A minibinder for Fervidobacterium ribonuclease HI

The surface this binder covered at the outset was a stretch of exposed strands and neighboring loops on ribonuclease HI from Fervidobacterium, an enzyme that cuts the RNA in RNA–DNA hybrids. The 86-residue helical minibinder met it with its fourth and fifth helices and the loop between them. All structures and binding effects here were computed, and only experiments could confirm them.

The target: MLKVYTDGSYKNGFVSYGFLLSSPVLGGEQIVAKVSKATTELQNVEAELKAALYALNYVKQEKLDEKFPVIVLCSDIDIIKKALSGKVNSQNPEVVKYVEELKNIAKSLKCRLCLEKVRGHENHVHNKLDIHLRRKINRYIAERTQAYA

The starting binder: SRVRRALSNPRLRRAFEEIAEEYGLDEGNLDAAERLMRRFIEQGRVSPRRGEAIRALFVALKHVLRDGIPLTAEEAEQLERSLRRA

Modelled complex:
Amino acid sequence: MLKVYTDGSYKNGFVSYGFLLSSPVLGGEQIVAKVSKATTELQNVEAELKAALYALNYVKQEKLDEKFPVIVLCSDIDIIKKALSGKVNSQNPEVVKYVEELKNIAKSLKCRLCLEKVRGHENHVHNKLDIHLRRKINRYIAERTQAYA
Amino acid sequence: SRVRRALSNPRLRRAFEEIAEEYGLDEGNLDAAERLMRRFIEQGRVSPRRGEAIRALFVALKHVLRDGIPLTAEEAEQLERSLRRA
């Protein structure tokens, strides 16, 4: 099976978001991450939702749902699990849009998608991703500040 | 049993029953069964490929029982195929 850990961070109008792939079959861990301008007022929620979308699109693009009969999506925030379980009760149109995109991509997977909530401070793998994303957003902001100063 | 009811695919159900008998696994405690299978992989008593396929089945079944979302026909077929190839 494949474990996919997702995380996101928000700082100063930017989001960093990504995922960590873990499986004995892959022989190691792989982090994929990016930073962009925030496009909503959702802050950390935008980053977390983008992280999950990014991860599931990557799974589909790389056909990992054809390689692994079970994928476990791990996050430290409840909104991802709630979104995919149909338990999000929000009238915010930006939240609704992300939730529908998540549900659509999840339905397109050919494997069993299982959802787990992890506690970042208790999970070494999730903490590694969190540190990577915070360093990435800090570096991005510093470079942009220097470029425009 | 609740596990057997979660396994509507007959081939997957038979595969589960054979695995539980072969390794002496408690179908009433999938957490313990998964932990025992992980130990068997580490001890070399089962190949990593077969052990991981069995662990994947147990993880999927735990989530079916927890969340009440049955395996789809495609999910059950893919799991059965993974076990057969391992």

Each variant was built on the working design, the best one so far, and compared with it. Edits always refer to the binder.

The first variant was R66Y+S82M. R66, on helix 4, had formed a salt bridge with the target's E116 and a hydrogen bond to its L115 backbone, close to its like-charged K81. S82, on helix 5, had grazed the target's P69. The variant was predicted to bind far less strongly than the working design. No reliable pose emerged, so neither larger side chain could be singled out as the cause.

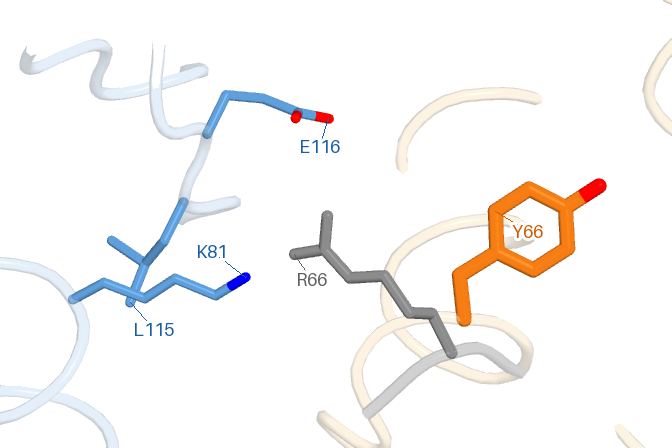
R66Y laid onto the earlier pose, with the old side chain gray, the new one orange and the target's K81, L115 and E116 blue. These views use one predicted model apiece and draw its polar contacts as dashes; the text goes by what most predictions agree on, which may be fewer bonds.

In V59A+I69L+Q78D, V59 on helix 4 had rested against the target's M1, and the backbone of loop residue I69 had hydrogen-bonded to its R112. Q78 on helix 5 had reached the target's D65 backbone and P69. These edits appeared to leave predicted affinity much lower. The complex could not be modelled with confidence, though alanine may have given up useful nonpolar surface.

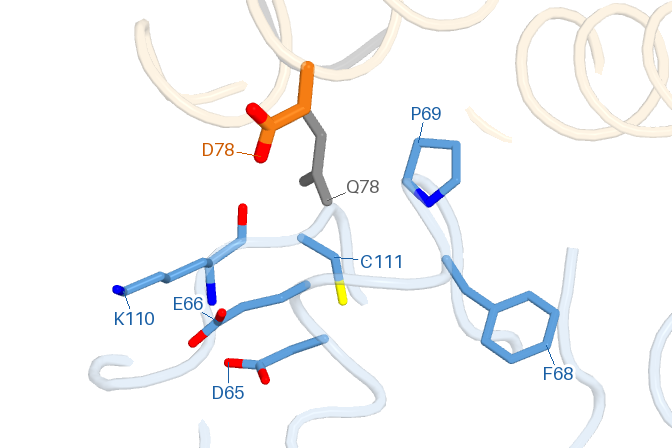
Q78D laid onto the earlier pose, near the target's D65, E66 and P69.

A56D+I69G+Q78E changed the same loop and helix 5 positions, along with A56, which had sat on helix 4 against the target's V70. Carrying these edits, the binder formed a far weaker predicted interaction. Its placement was uncertain. Aspartate plausibly suited the nonpolar V70 poorly, and an acid at 78, here as before, may have been repelled by the target's D65 and E66.

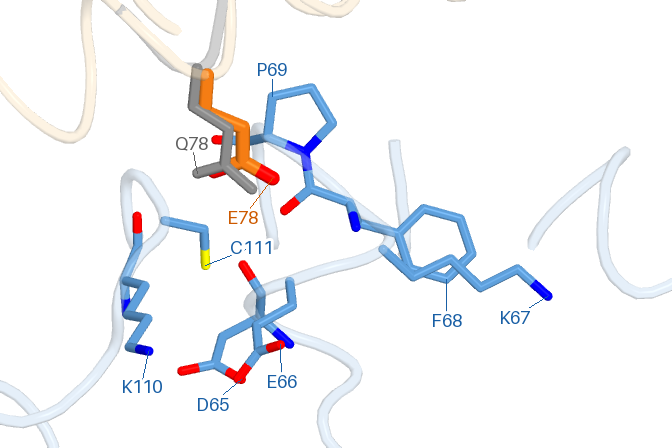
Q78E laid onto the earlier pose, near the target's D65, E66 and P69.

Next came H63F+L79R. H63 on helix 4 had lain against the target's C114 and hydrogen-bonded to its E116 and L115 backbone, while L79 on helix 5 had covered its P69. The computed outcome for engagement was a large loss. No dependable pose was found. Phenylalanine cannot make histidine's hydrogen bonds, and arginine brought charge to a nonpolar contact, so either could have mattered.

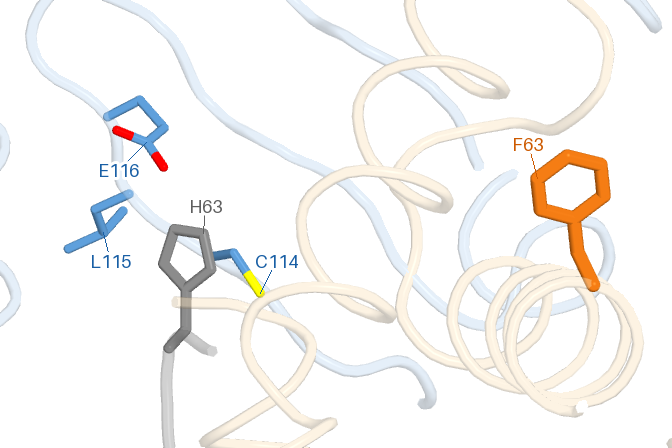
H63F laid onto the earlier pose, beside the target's C114, L115 and E116.

I69W+S82Y put aromatic rings at the loop position bonded to the target's R112 and the position skimming its P69. This variant was predicted to bind less strongly than the working design. W69 kept the backbone bond, Y82 settled against P69 and A56 reached the target's M1, but R66 lost its salt bridge to the target's E116. The added packing apparently did not cover the cost.

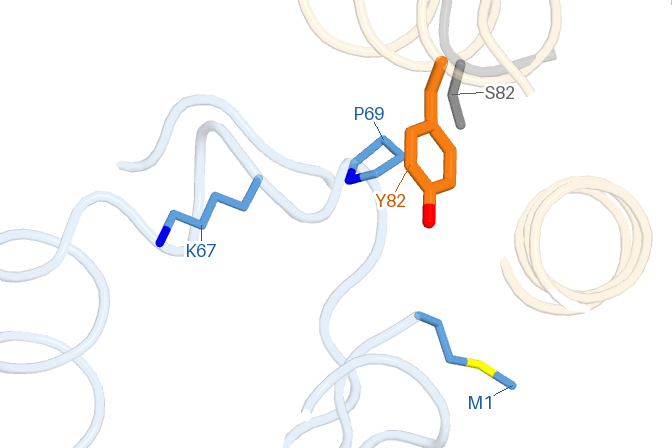
S82Y with the target's M1, K67 and P69.

In A20I+R55L+R66Q, A20 on helix 2 had made no lasting contact, R55 on helix 4 had brushed the target's M1, and R66 had held its E116 and L115. The edits seemed to leave predicted affinity higher, and this became the working design.

I20 and Q66 made no steady contacts, and L55 still only brushed M1. Elsewhere, the binder's E52 met the target's V25 and A56 met M1, while Q78 lost its hydrogen bond and R38 came near the target's K3. Shedding positive charge, including that near the target's K81, may have helped the binder settle, but no edit was tested alone.

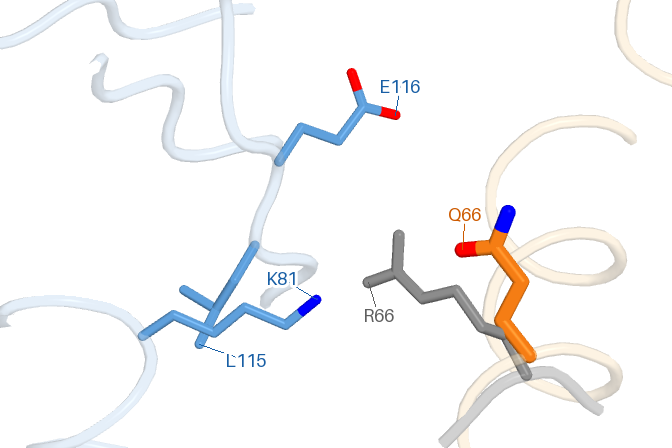
R66Q with the target's K81, L115 and E116.

R38E+E74A followed. R38 on helix 3 had faced the like charge of the target's K3, and E74 on helix 5 had no regular partner. With these edits, the binder formed a far stronger predicted interaction, and both were carried forward.

E38 made salt bridges to the target's K3 and R119 and a hydrogen bond to its H121, despite lying near its E122. The binder's E34 also paired with K3, and R35 leaned on H121, while A74 made no steady contact. Turning repulsion into attraction was the likeliest explanation, although a contribution from E74A could not be excluded.

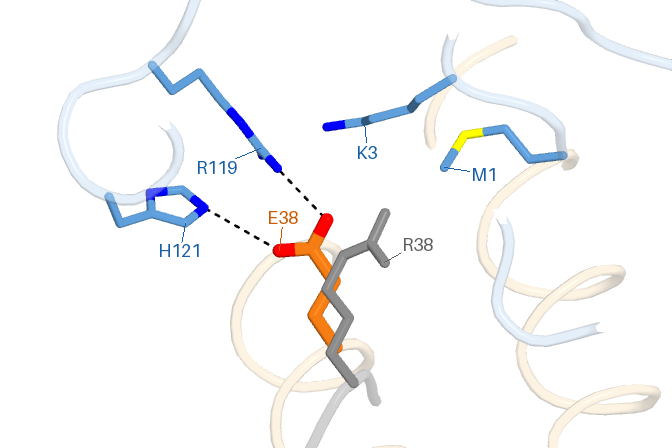
R38E with the target's K3, R119 and H121.

L55P+A60F changed helix 4, where L55 now lay against the target's M1 and A60 lightly touched its V70. The predicted result for engagement was a large loss. There was no trustworthy pose to inspect, but proline tends to break helices, and phenylalanine may not have fitted in alanine's space.

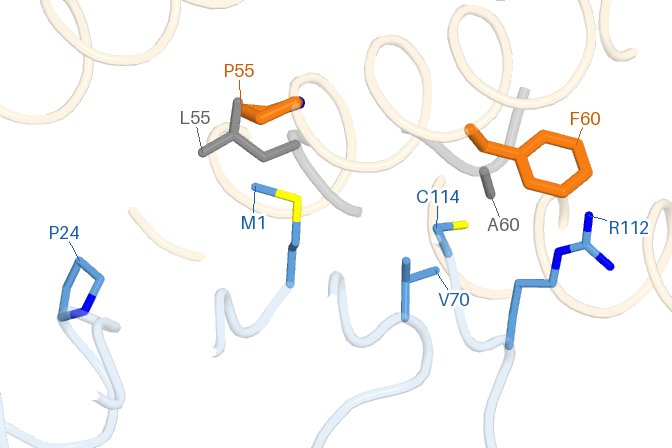
L55P and A60F with the target's M1, V70 and R112.

E34P+E52K+E75Y replaced glutamates on three helices. E34 had paired with the target's K3 and R119, and E75 with its R112. E52, on helix 4, had hydrogen-bonded to the target's M1 backbone and nestled among its P24, V25 and F68. Predicted binding was far weaker than for the working design. The pose was unresolved, perhaps because so many polar anchors went at once.

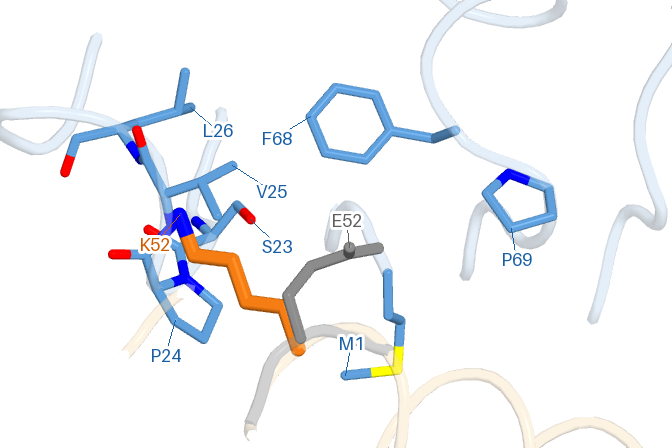
E52K laid onto the earlier pose, among the target's M1, P24, V25 and F68.

E38R+L79Y restored arginine where E38 had engaged the target's K3, R119 and H121, and enlarged the leucine touching its P69. The pair appeared to leave computed affinity much lower. Y79 reached both P69 and the target's V70, but R38 again faced K3, and the binder's E34 and R35 lost R119 and H121 respectively. This supported a preference for acid at 38, though the tyrosine may have shared the blame.

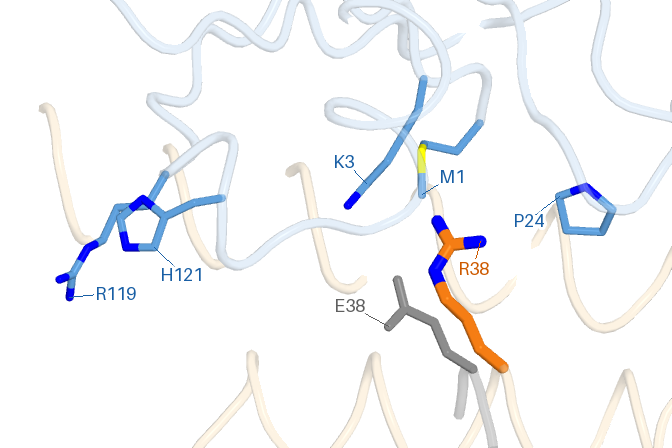
E38R with the target's K3, R119 and H121.

E52K+I69V+E75Q altered the glutamate bonded to the target's M1, plus the loop residue and glutamate that held its R112. The binder carrying them formed a far weaker modelled interaction. The pose shifted, K52 merely grazed the target's P24, and the binder's E34 lost its salt bridges. V69 kept its backbone bond, while Q75 touched R112 without a charge pair. Losing glutamate's hold at 52 and 75 probably loosened the fit.

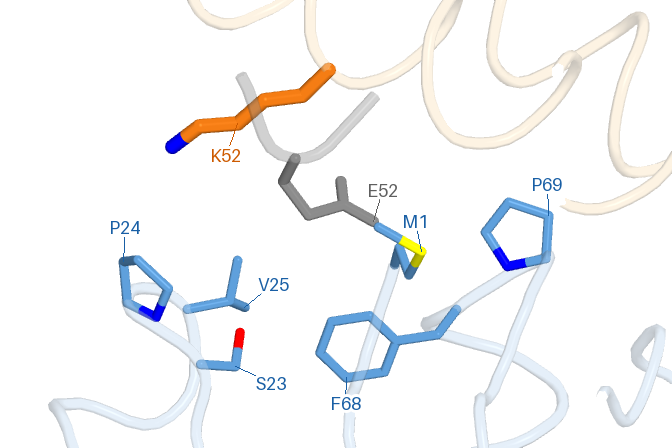
E52K with the target's M1, P24, V25 and F68.

E52D+V59T+E75D shortened those same glutamates, at the target's M1 and R112, and added polarity where V59 had touched its M1 and C114. The computed effect on engagement was a large loss. D75 kept its salt bridge and D52 still bonded to M1, but D52 lost the target's F68 and the backbone-to-backbone bond with M1. T59 lost C114, and E34's salt bridges disappeared. Charge alone was apparently insufficient, with reach and nonpolar contact likely to matter too.

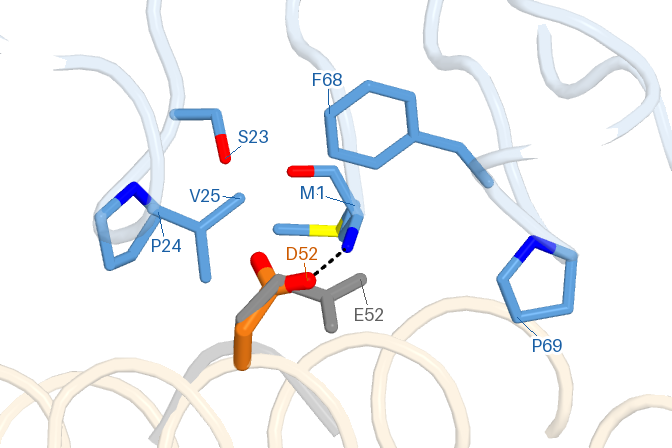
E52D with the target's M1, P24, V25 and F68.

In E34Q+L79W, E34 had paired with the target's K3 and R119, and L79 had rested on its P69. The variant was expected to bind far less strongly than the working design. No convincing pose was obtained. Glutamine removed a complementary charge, and tryptophan may have been too bulky, as arginine and tyrosine may have been at 79.

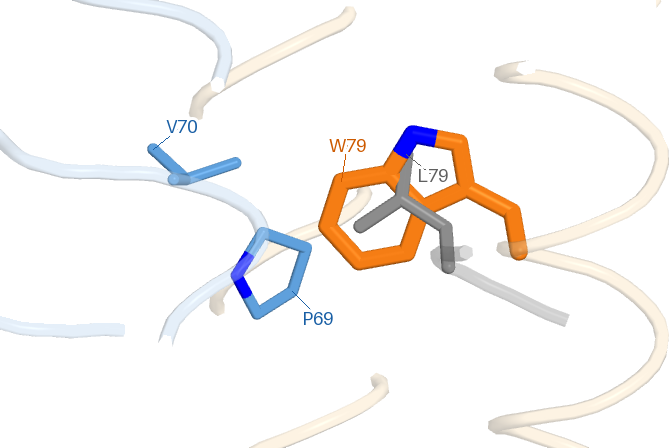
L79W laid out beside the target's P69 and V70.

V59L+E75K changed the valine against the target's M1 and C114 and the glutamate paired with its R112. These edits seemed to leave predicted affinity much lower. The binder could not be placed reliably. Lysine would be expected to repel R112, and leucine may have crowded a site that suited valine.

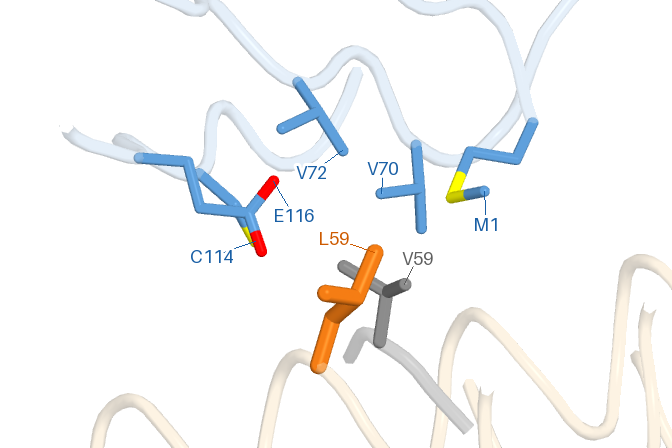
V59L with the target's M1, V70 and C114.

E34H+K62P+S82F replaced E34, a partner of the target's K3 and R119, and K62 on helix 4, which had paired with its E116. S82 had only skimmed the target's P69. With these edits, the predicted interaction was far weaker. H34 and P62 made no lasting contacts, and the binder's E38 lost R119. F82 lay against P69, but that apparently could not offset the lost charge pairs and a proline within a helix.

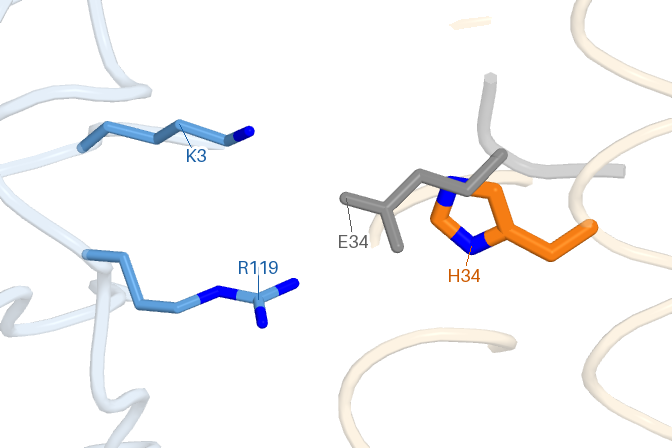
E34H with the target's K3 and R119.

In E38Q+V64L, E38 had held the target's K3, R119 and H121, while V64 on helix 4 had brushed its R112. The modelled outcome for engagement was a large loss. L64 still only brushed R112, although the binder's D67 gained a salt bridge there. Q38 had no steady partner, and E34 lost its salt bridges too. Since glutamine resembles glutamate in shape, the charge at 38 probably held helix 3 against the target.

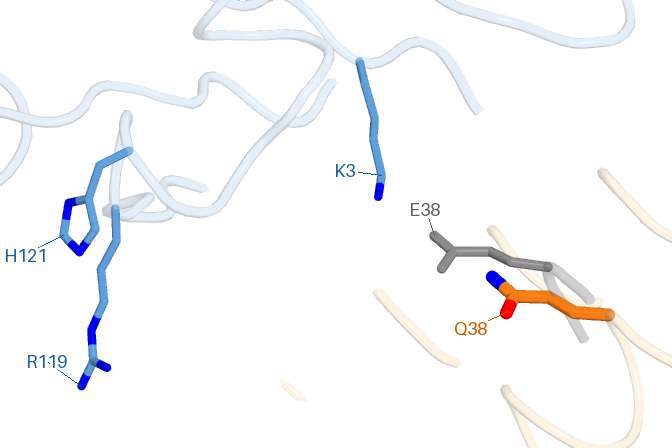
E38Q with the target's K3, R119 and H121.

H63K+I69F changed the histidine that had touched the target's C114 and bonded to its E116, and the loop residue bonded to its R112. Binding was predicted to be far weaker than for the working design. No credible pose resulted. Lysine could in principle pair with E116, but, like phenylalanine earlier, it may have lacked histidine's combination of a compact ring and hydrogen bonding.

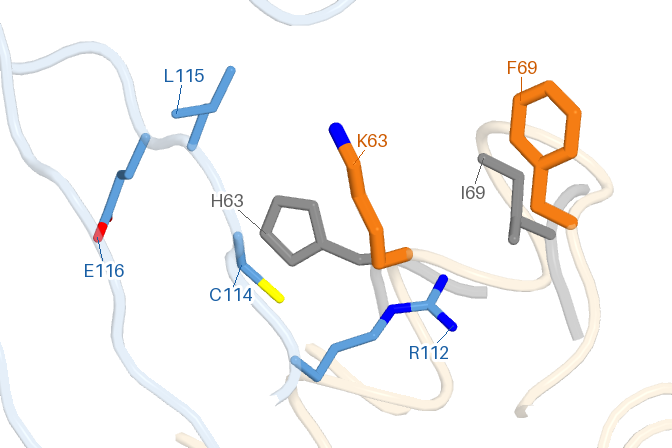
H63K and I69F with the target's R112, C114 and E116.

E34K+A56S reversed the charge facing the target's K3 and R119 and added a hydroxyl where A56 had touched its M1 and V70. The edits appeared to leave predicted affinity lower. S56 kept those contacts and added a hydrogen bond to the M1 backbone. K34 sat near the like-charged K3, and the binder's E38 lost R119. Repulsion probably contributed, though the contacts did not explain why this loss was milder than those of other variants edited at 34.

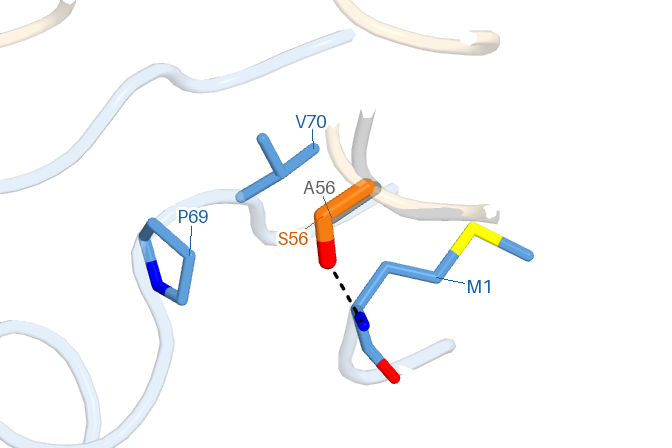
A56S with the target's M1, P69 and V70.

The best design overall carried A20I+R38E+R55L+R66Q+E74A. It was predicted to bind far more strongly than the starting binder, with a confidently modelled interface.

Its sequence: SRVRRALSNPRLRRAFEEIIEEYGLDEGNLDAAERLMERFIEQGRVSPRRGEAILALFVALKHVLQDGIPLTAAEAEQLERSLRRA

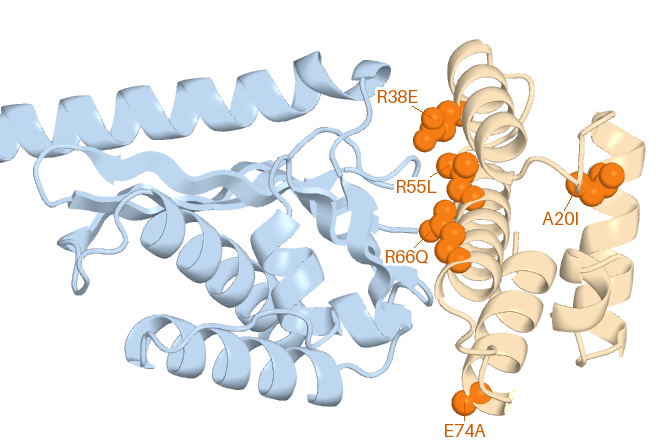
The final complex, with the target pale blue, the binder pale orange and side chains that differ from the start as orange spheres.

Because edits came in groups, the preferences at single positions remained inferences. Most clearly, the predictions favored glutamates at binder positions 38 and 34, facing the target's K3 and R119. Along helix 4, they favored glutamate at 52 to reach the target's M1 and F68, and modest nonpolar side chains at 55, 56 and 59 around its M1, V70 and C114. K62 and H63 supplied a positive charge and a hydrogen-bonding ring for the target's E116, while arginine at 66 was dispensable. The target's R112 was best met by the backbone of binder residues 69 and 70, with L71 and E75 alongside, and its P69 by leucine at 79.

The predictions argued against neutralizing, reversing or shortening the interface glutamates, putting proline into the contacting helices, or placing an acid at 78. They also gave no support to bulky replacements at 60, 69, 79 or 82, even where a larger ring touched more of the target.